Scientist: How does a nanobody grip a site where exposed hydrophobic side chains sit among charged and polar groups, all of which cost energy to strip of water? The target is molybdopterin-guanine dinucleotide biosynthesis protein B from Paenibacillus, and the site spans both helices and loops.

Target sequence: MTERREDVELKREGPERTEPFILQVAGYKNTGKTTWLTGLIHQLNEQGIRSAVIKHDAHSFDMDHPGTDTFKLREAGAVGVAITSAKRTAIIEEYDTSLEELIAVFSHSGRYDCIFIEGFKQADYPKLVMIRQETDLVLLDSLMQVIGAVYATDCQKLVSSRAADIMLYEYSKPKLAADWIVDKLKGNSSKTHKAGLRHQHDAQ

Starting nanobody: QVQLQESGGGLVQAGGSLRLSCAASGSDIRLYDTTWYRQAPGKQREWVATMTPKLVLGYASSVEGRFTLSRDNAKNTVYLQMNSLKPEDTAVYYCNLDINDEDYWGQGTQVTVSS

The predicted pose of the binder on its target:
């Protein structure tokens, strides 16, 4: 049991940050991106892995509710609000924020081991692609940095020829992908061995 | 205000050919996925073919080898060349443009293949 060593490692880092593991979950709409990512995050959380998520929404959205103080202030014309409590912080801004800026915010906080990006198909980060039907197959060759596919159980034959060049994960078994991510995080965190050089950025 | 206009449908005998056009305005078709769907009476809309921005082309197995996608950038238009048509290809054909997970649809063009 090396509880003390793990405690020292966490404290020694201070403001120095280990870069989070960044992974996209991409696919056409209605392919189960959110559902599968929810299962993945659950598996990672059970192993103590802290996750952040960035999601693109093509439509107007509002995570606030009519009748709250923040909603009233935004209706009055505030283009930015923040609300914080002991256990939660929310920020709503009426501006377009780039994916790169959002990643920087989560990365600089030092609070997260993983940043998952739901959507943003054309972005250039390592990604798993959801495959639920034939129309989805075109994405395996058209998107940048496709490292794997998450396939619906009845789509195994559609993707089986790709086993030689990408990882294949069954939709119903997010634990297998979670275990792979844990292994990537172990590789990234082993940076101060006696003979060691610092290693970084394998997942990107 | 993205708008799509399909054209080129009609009546043709089995074994014949048609070329469908999807002309776009209000957006550059080079930037987004363009997809053809079709819907026969009483059936669900089914995927036919997709052209991605990088010109990776996907076809439903029922049409592969018979249908061919192409694009004219100057006319902002995607084409679906349909050869060796069969009666089961009879449907209304719809063009779809996927702009950041938002669908834009044309009105559709009727294709009828007589036996």
């Amino acid at each position: 049991m090396t509880e003390r060593r793990e405690d020292v490692e966490l404290k020694r880092e201070g403001p120095e940050r280990t870069e989070p593991f960044i992974l996209q979950v991409a696919g056409y709409k209605n392919t189960g991106k959110t559902t599968w990512l929810t299962g993945l995050i659950h598996q990672l959380n059970e192993q103590g892995i802290r996750s952040a998520v960035i999601k693109h929404d093509a439509h107007s959205f509002d995570m606030d509710h009519p009748g709250t103080d923040t909603f009233k202030l935004r209706e009055a014309g505030a283009v930015g609000v923040a609300i914080t409590s002991a256990k939660r912080t929310a920020i709503i801004e009426e501006y377009d924020t780039s994916l790169e800026e959002l990643i920087a915010v989560f990365s600089h906080s030092g609070r997260y081991d993983c940043i998952f990006i739901e959507g943003f198909k054309q972005a250039d980060y390592p990604k798993l692609v959801m495959i639920r039907q034939e129309t989805d197959l075109v994405l395996l060759d058209s998107l940048m940095q496709v490292i794997g596919a998450v396939y619906a159980t009845d789509c195994q034959k559609l993707v089986s020829s790709r086993a030689a060049d990408i990882m294949l994960y069954e939709y119903s078994k997010p634990k297998l992908a979670a275990d792979w991510i844990v292994d990537k995080l172990k590789g990234n965190s082993s940076k101060t061995h006696k003979a060691g050089l610092r290693h970084q950025h394998d997942a990107q | 205000q993205v708008q799509l206009q399909e054209s080129g449908g009609g009546l043709v005998q089995a074994g014949g050919s048609l070329r469908l056009s999807c002309a776009a305005s209000g957006s550059d078709i080079r930037l987004y996925d363009t997809t053809w769907y079709r819907q026969a009476p009483g059936k669900q809309r089914e995927w036919v073919a997709t052209m991605t921005p990088k010109l990776v082309l996907g076809y439903a197995s029922s049409v592969e080898g018979r249908f061919t996608l192409s694009r004219d950038n100057a006319k902002n238009t995607v084409y679906l060349q349909m050869n060796s048509l069969k009666p089961e290809d009879t449907a209304v054909y719809y063009c779809n443009l996927d702009i950041n997970d938002e669908d834009y649809w044309g009105q559709g063009t009727q294709v009828t293949v007589s036996s």

Colleague: Every structure here, and every gain, loss or lack of change, is a computational estimate rather than a measurement. Each step edits the best design so far, called the reference, and is compared with it. Numbering is sequential along each chain, with no antibody scheme.

Scientist: What happens with N100I and D103F, both in the binder's CDR3?

Colleague: The pair is predicted to be harmful and is dropped. In the reference, N100 rests against target H56 and D103 forms a salt bridge with target K29. With two hydrophobic replacements, no reliable binding arrangement emerges. These loops may prefer polar partners, but neither edit can be blamed alone.

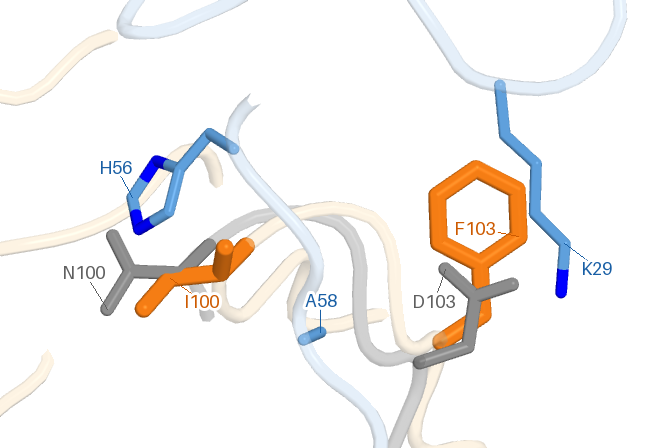
N100I and D103F near target K29, H56 and A58, with old side chains gray, new ones orange and target residues blue. Each close-up shows one of several predicted models, with close polar atoms joined by dashes; only those that persist from model to model count as bonds in the text.

Scientist: And I99K, in the same loop?

Colleague: It is predicted to be harmless, with no gain, so the reference stays. Neither isoleucine nor lysine keeps a consistent contact with the target in this design.

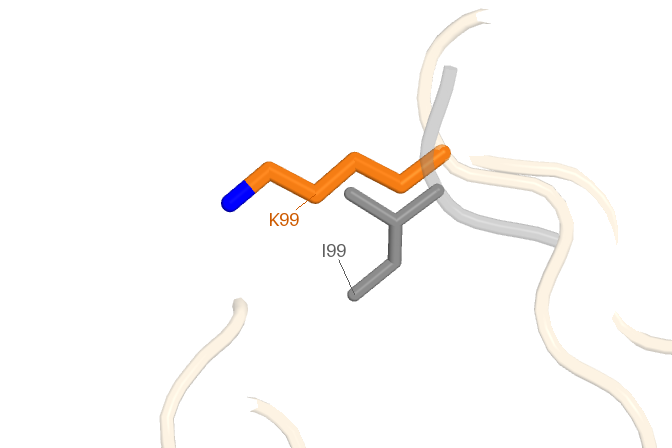
I99K, with no target residue close enough to draw.

Scientist: What about N100S alone?

Colleague: Predicted binding is weaker, so N100 stays. Asparagine lies against target H56, whereas the serine variant cannot be placed with confidence. Polarity alone seems insufficient, and the reach or shape of the side chain may also matter.

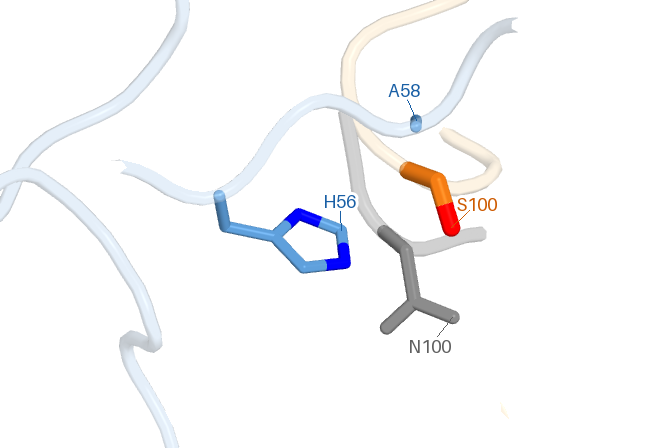
N100S beside target H56 and A58.

Scientist: How does G58M in CDR2 fare?

Colleague: It is predicted to be harmful. The glycine only grazes target V138, and with methionine the complex becomes uncertain. A hydrophobic side chain could in principle suit a valine, but there may be no room beside this helix.

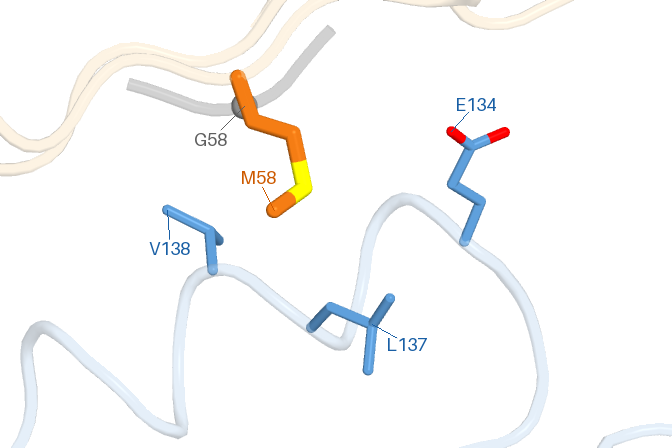
G58M near target E134, L137 and V138.

Scientist: What do P53F and K54R do together in CDR2?

Colleague: Predicted binding is much stronger, and this becomes the reference. Proline only brushes target Q122, while phenylalanine packs against it. Lysine skims target S142 and M144, while arginine rests on S142 and hydrogen-bonds to its backbone.

Elsewhere, binder L31 gains a backbone hydrogen bond to target Q122, and binder T52 a hydrogen bond to target S142. Binder S61 loses its backbone bond to target E134, and binder D103 its salt bridge with target K29. The closer fit around Q122 and S142 plausibly outweighs those losses, though the credit belongs to the pair.

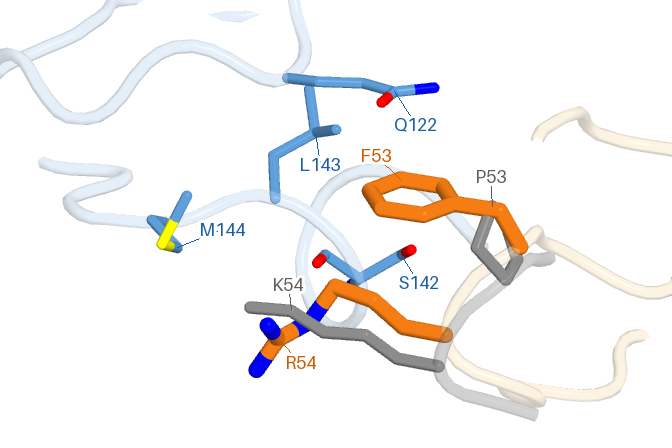
P53F and K54R with target Q122, S142, L143 and M144.

Scientist: From that reference, what does D33Q in CDR1 do?

Colleague: It is predicted to be very harmful. The aspartate both hydrogen-bonds to target Y28 and packs against it, while glutamine yields no dependable complex. A short carboxylate may meet the tyrosine in a way that a longer, neutral amide cannot.

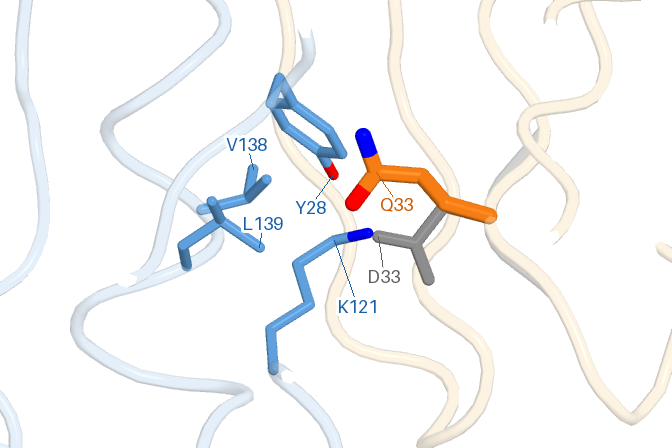
D33Q laid onto the earlier design's pose, with target Y28, K121, V138 and L139.

Scientist: And T50E in CDR2?

Colleague: Predicted binding is much weaker. Threonine, with its hydroxyl and methyl groups, hydrogen-bonds to target T135 and sits against target V138. The glutamate variant has no clear placement, perhaps because it pushes a longer, charged group against that valine.

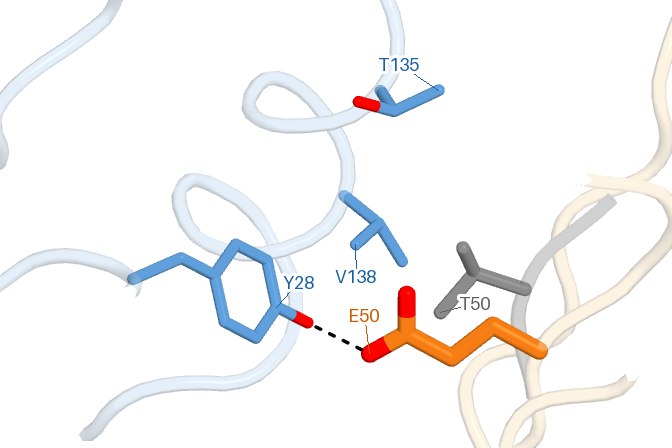
T50E near target Y28, T135 and V138.

Scientist: Suppose L57I in CDR2 comes with N100D in CDR3?

Colleague: That step is predicted to be harmless, though it isn't kept. Either residue at binder position 57 makes only glancing contact with target V138. D100 leans on target H56 just as asparagine does, suggesting that their similar shape is enough in this reference.

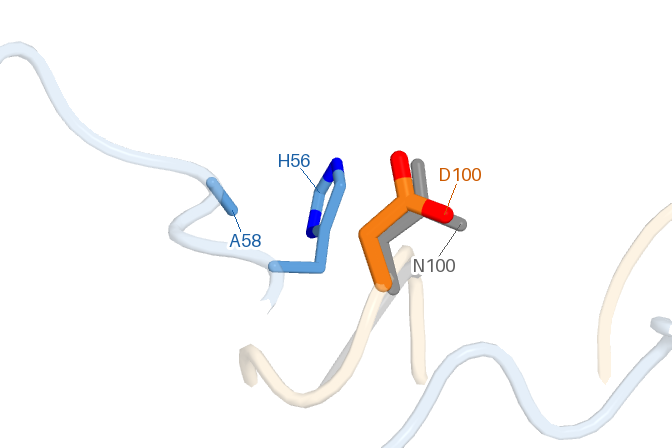
N100D beside target H56 and A58.

Scientist: What comes of D103S in CDR3?

Colleague: Predicted binding is about the same, and D103 stays. In this reference the aspartate hardly reaches target K29, and serine is no different, so there is probably little to lose.

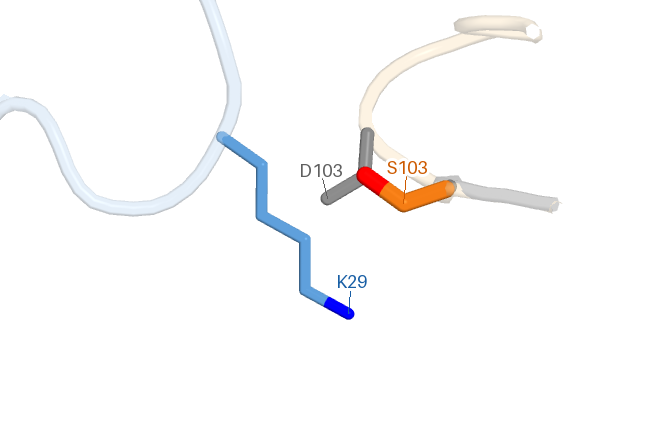
D103S beside target K29.

Scientist: Back in CDR2, what about F53D?

Colleague: That edit is predicted to be very harmful. Packing against target Q122 gives way to faint contacts with Q122 and S142. Binder L31 loses its backbone bond to Q122, and binder R54 leaves S142 for target M144. The links from binder S61 to target E134 and from binder D103 to target K29 return, but apparently cannot compensate. A carboxylate here may disturb the fit of its neighbours.

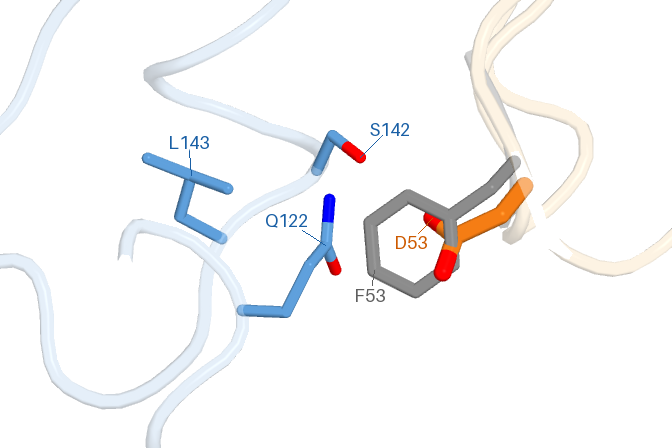
F53D with target Q122, S142 and L143.

Scientist: And G58E, also in CDR2?

Colleague: Predicted binding is much weaker. Glycine sits lightly by target V138, and glutamate leaves the binding arrangement unresolved. Together with the methionine result, this suggests limited space, and repulsion from target D141 may add to the cost.

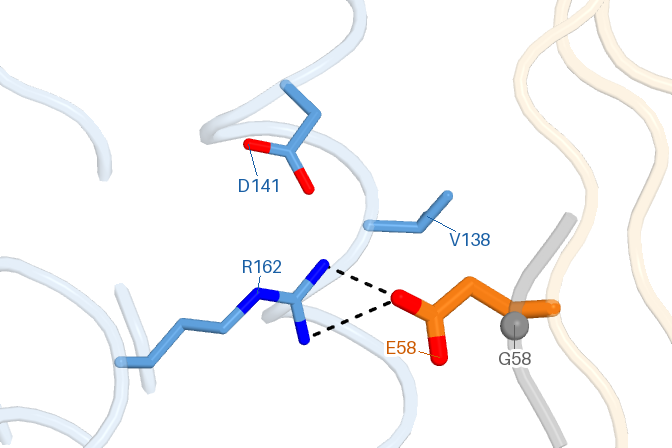
G58E near target V138, D141 and R162.

Scientist: What does I99K do in the present reference?

Colleague: Here it is predicted to be helpful, and it joins P53F and K54R in the new reference. Isoleucine has no lasting target contact, and lysine only just reaches target Q122. The larger change is next door, where binder N100 gains packing against target F120 and hydrogen bonds to the backbones of target K121 and Q122. Binder E102 loses its contact with target H59.

The lysine may act indirectly, by changing how CDR3 sits. Since it is neutral in the starting design, its benefit appears to depend on the CDR2 edits.

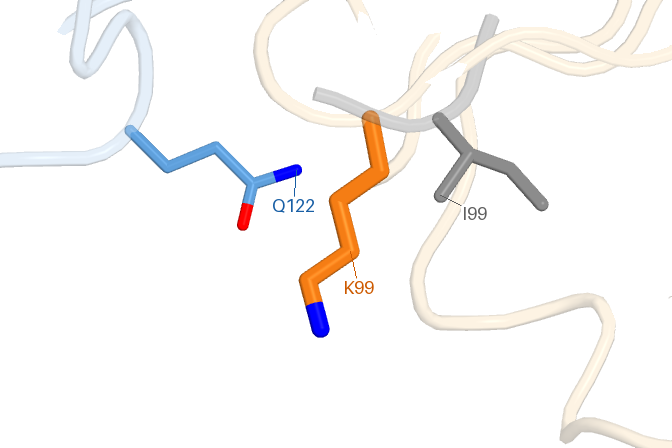
I99K beside target Q122.

Scientist: How about the neighbouring edit, D98Q?

Colleague: Predicted binding is weaker, so D98 stays. Both side chains lie against target Y28, but glutamine trades a salt bridge with target K121 for a hydrogen bond to the backbone of target K29. Binder N100 also loses hydrogen bonds to target H56 and Q122, and binder D101 loses one to the K29 backbone. The charge pair probably helps hold CDR3 in position.

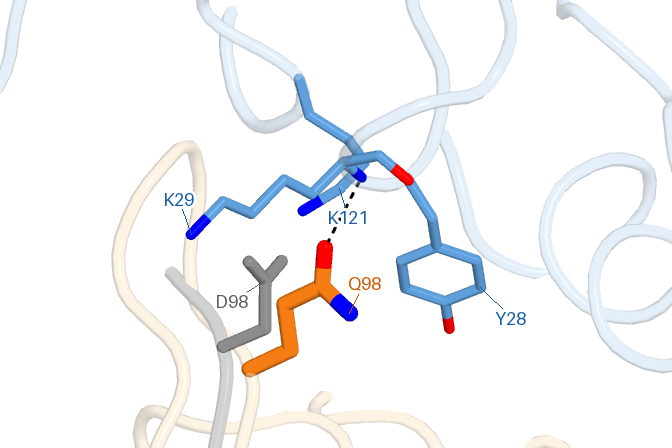
D98Q with target Y28, K29 and K121.

Scientist: And L31I in CDR1?

Colleague: It is predicted to be harmless, and the reference is unchanged. Both residues hydrogen-bond to target Q122 through their own backbone, which may explain why a similar side chain makes little difference.

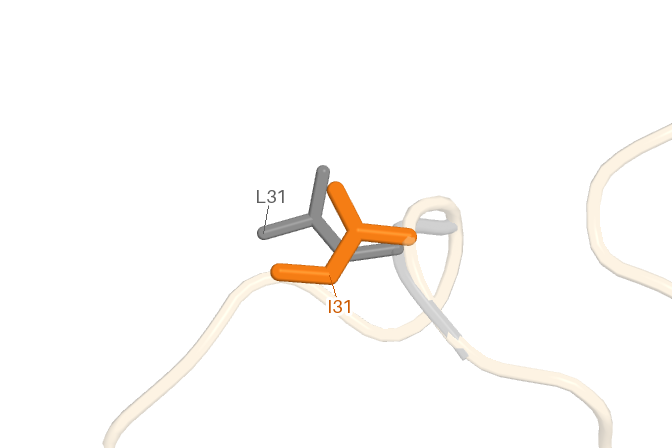
L31I, with no target residue near enough to draw.

Scientist: What follows from R54S with L57V in CDR2?

Colleague: Together they are predicted to be harmful. Serine keeps the hydrogen bond to the backbone of target S142 and adds one to its side chain, but lacks arginine's packing. Binder position 57 still only skims target V138. Farther off, binder N100 loses its packing against target F120 and its bonds to the K121 and Q122 backbones. The added hydrogen bond seems not to cover these losses, though the two edits cannot be separated.

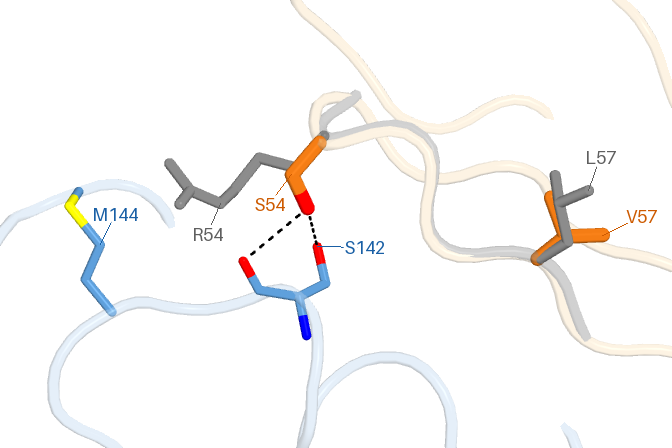
R54S and L57V with target S142 and M144.

Scientist: What about F53P combined with N100D?

Colleague: Predicted binding is much weaker. Proline scarcely meets target Q122, where phenylalanine packs. D100 merely rests on target H56, without asparagine's hydrogen bonds to H56, K121 and Q122 or its packing against F120. Binder L31 loses its bond to Q122, while binder T52 loses its bond to target S142 and binder R54 its packing there.

Binder S61 and E102 regain contacts with target E134 and H59, respectively. Either edit could contribute, because the earlier tolerance of N100D comes from a reference where N100 is less involved.

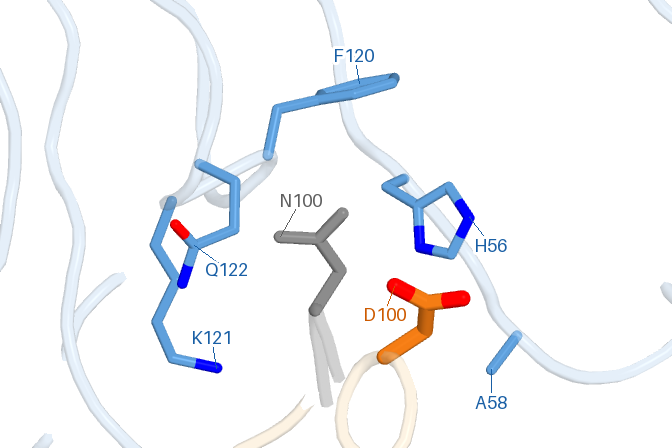
N100D with target H56, A58, F120, K121 and Q122.

Scientist: And F53N with R54K?

Colleague: This pair is predicted to be harmless, but isn't carried forward. The packing of F53 and R54, and the arginine's hydrogen bond, give way to light contacts with target Q122 and S142. Binder L31 and N100 lose hydrogen bonds to Q122, and binder D101 loses its salt bridge with target K121. The contacts don't explain the neutral outcome, which cautions against calling either F53 or R54 essential.

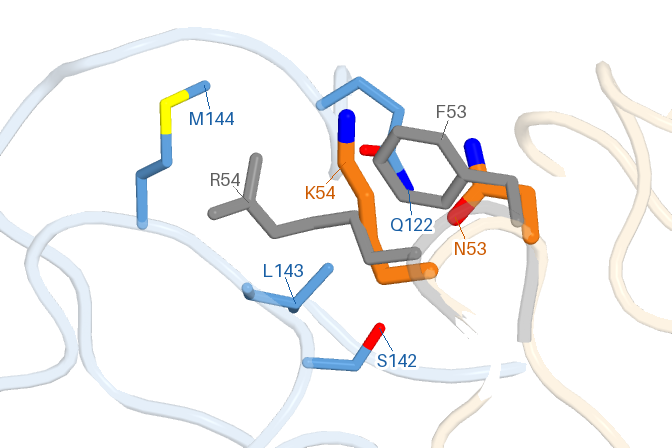
F53N and R54K near target Q122, S142, L143 and M144.

Scientist: How do T52H and V56Q in CDR2 fare?

Colleague: They are predicted to be very harmful. Binder T52 nestles against target V138 and S142 and hydrogen-bonds to the latter, while binder V56 lies across target V138, D141 and S142. The variant has no trustworthy placement. Larger side chains may crowd this helix, though either edit could be responsible.

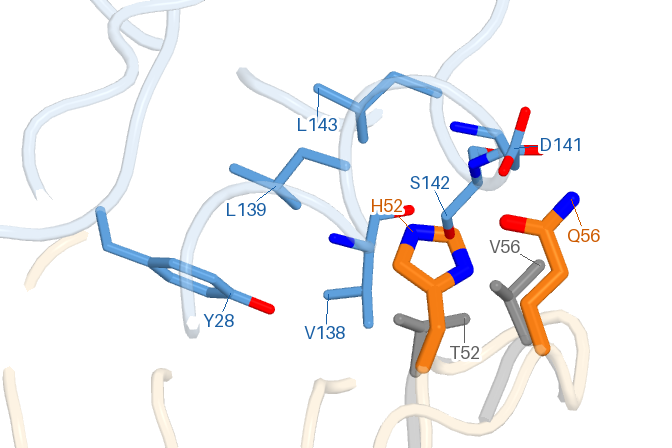
T52H and V56Q laid onto the earlier design's pose, with target Y28, V138, L139, D141, S142 and L143.

Scientist: Which design is best overall?

Colleague: The one carrying P53F, K54R and I99K. Its predicted binding is much stronger than the starting nanobody's, and its interface is modelled with confidence.

Final sequence: QVQLQESGGGLVQAGGSLRLSCAASGSDIRLYDTTWYRQAPGKQREWVATMTFRLVLGYASSVEGRFTLSRDNAKNTVYLQMNSLKPEDTAVYYCNLDKNDEDYWGQGTQVTVSS

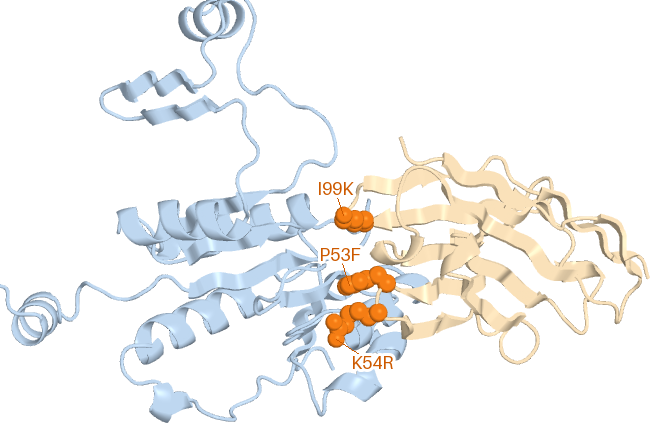
The whole final complex, with the target pale blue, the binder pale orange and side chains that differ from the start as orange spheres.

Scientist: So what does this target want from a binder?

Colleague: Along the target helix from E134 to S142, the predictions favor compact binder residues: threonines at 50 and 52 that both pack and hydrogen-bond, valine at 56 and glycine at 58. Framework W47 also covers target E134 and T135, although no edit tests it. Around target Q122 and S142, they favor binder F53 with R54, with asparagine and lysine a comparable pair.

Facing the target's Y28 and nearby lysines, they favor short acidic side chains. Binder D33 bonds to Y28 and binder D98 pairs with K121, while the untested binder D101 bridges to K33 and K121. Binder N100 is favored for hydrogen bonding to the target loops, apparently helped by K99 once the CDR2 pair is present. Binder D103 pairs with target K29 in the final model, though serine is tolerated in an earlier reference, and binder position 31 accepts isoleucine.

In the binder, the predictions argue against long side chains at 58, glutamate at 50, aspartate at 53, enlarging 52 and 56 together, glutamine at 33 or 98, and serine at 100. They also favor revisiting a neutral edit after the interface around it changes.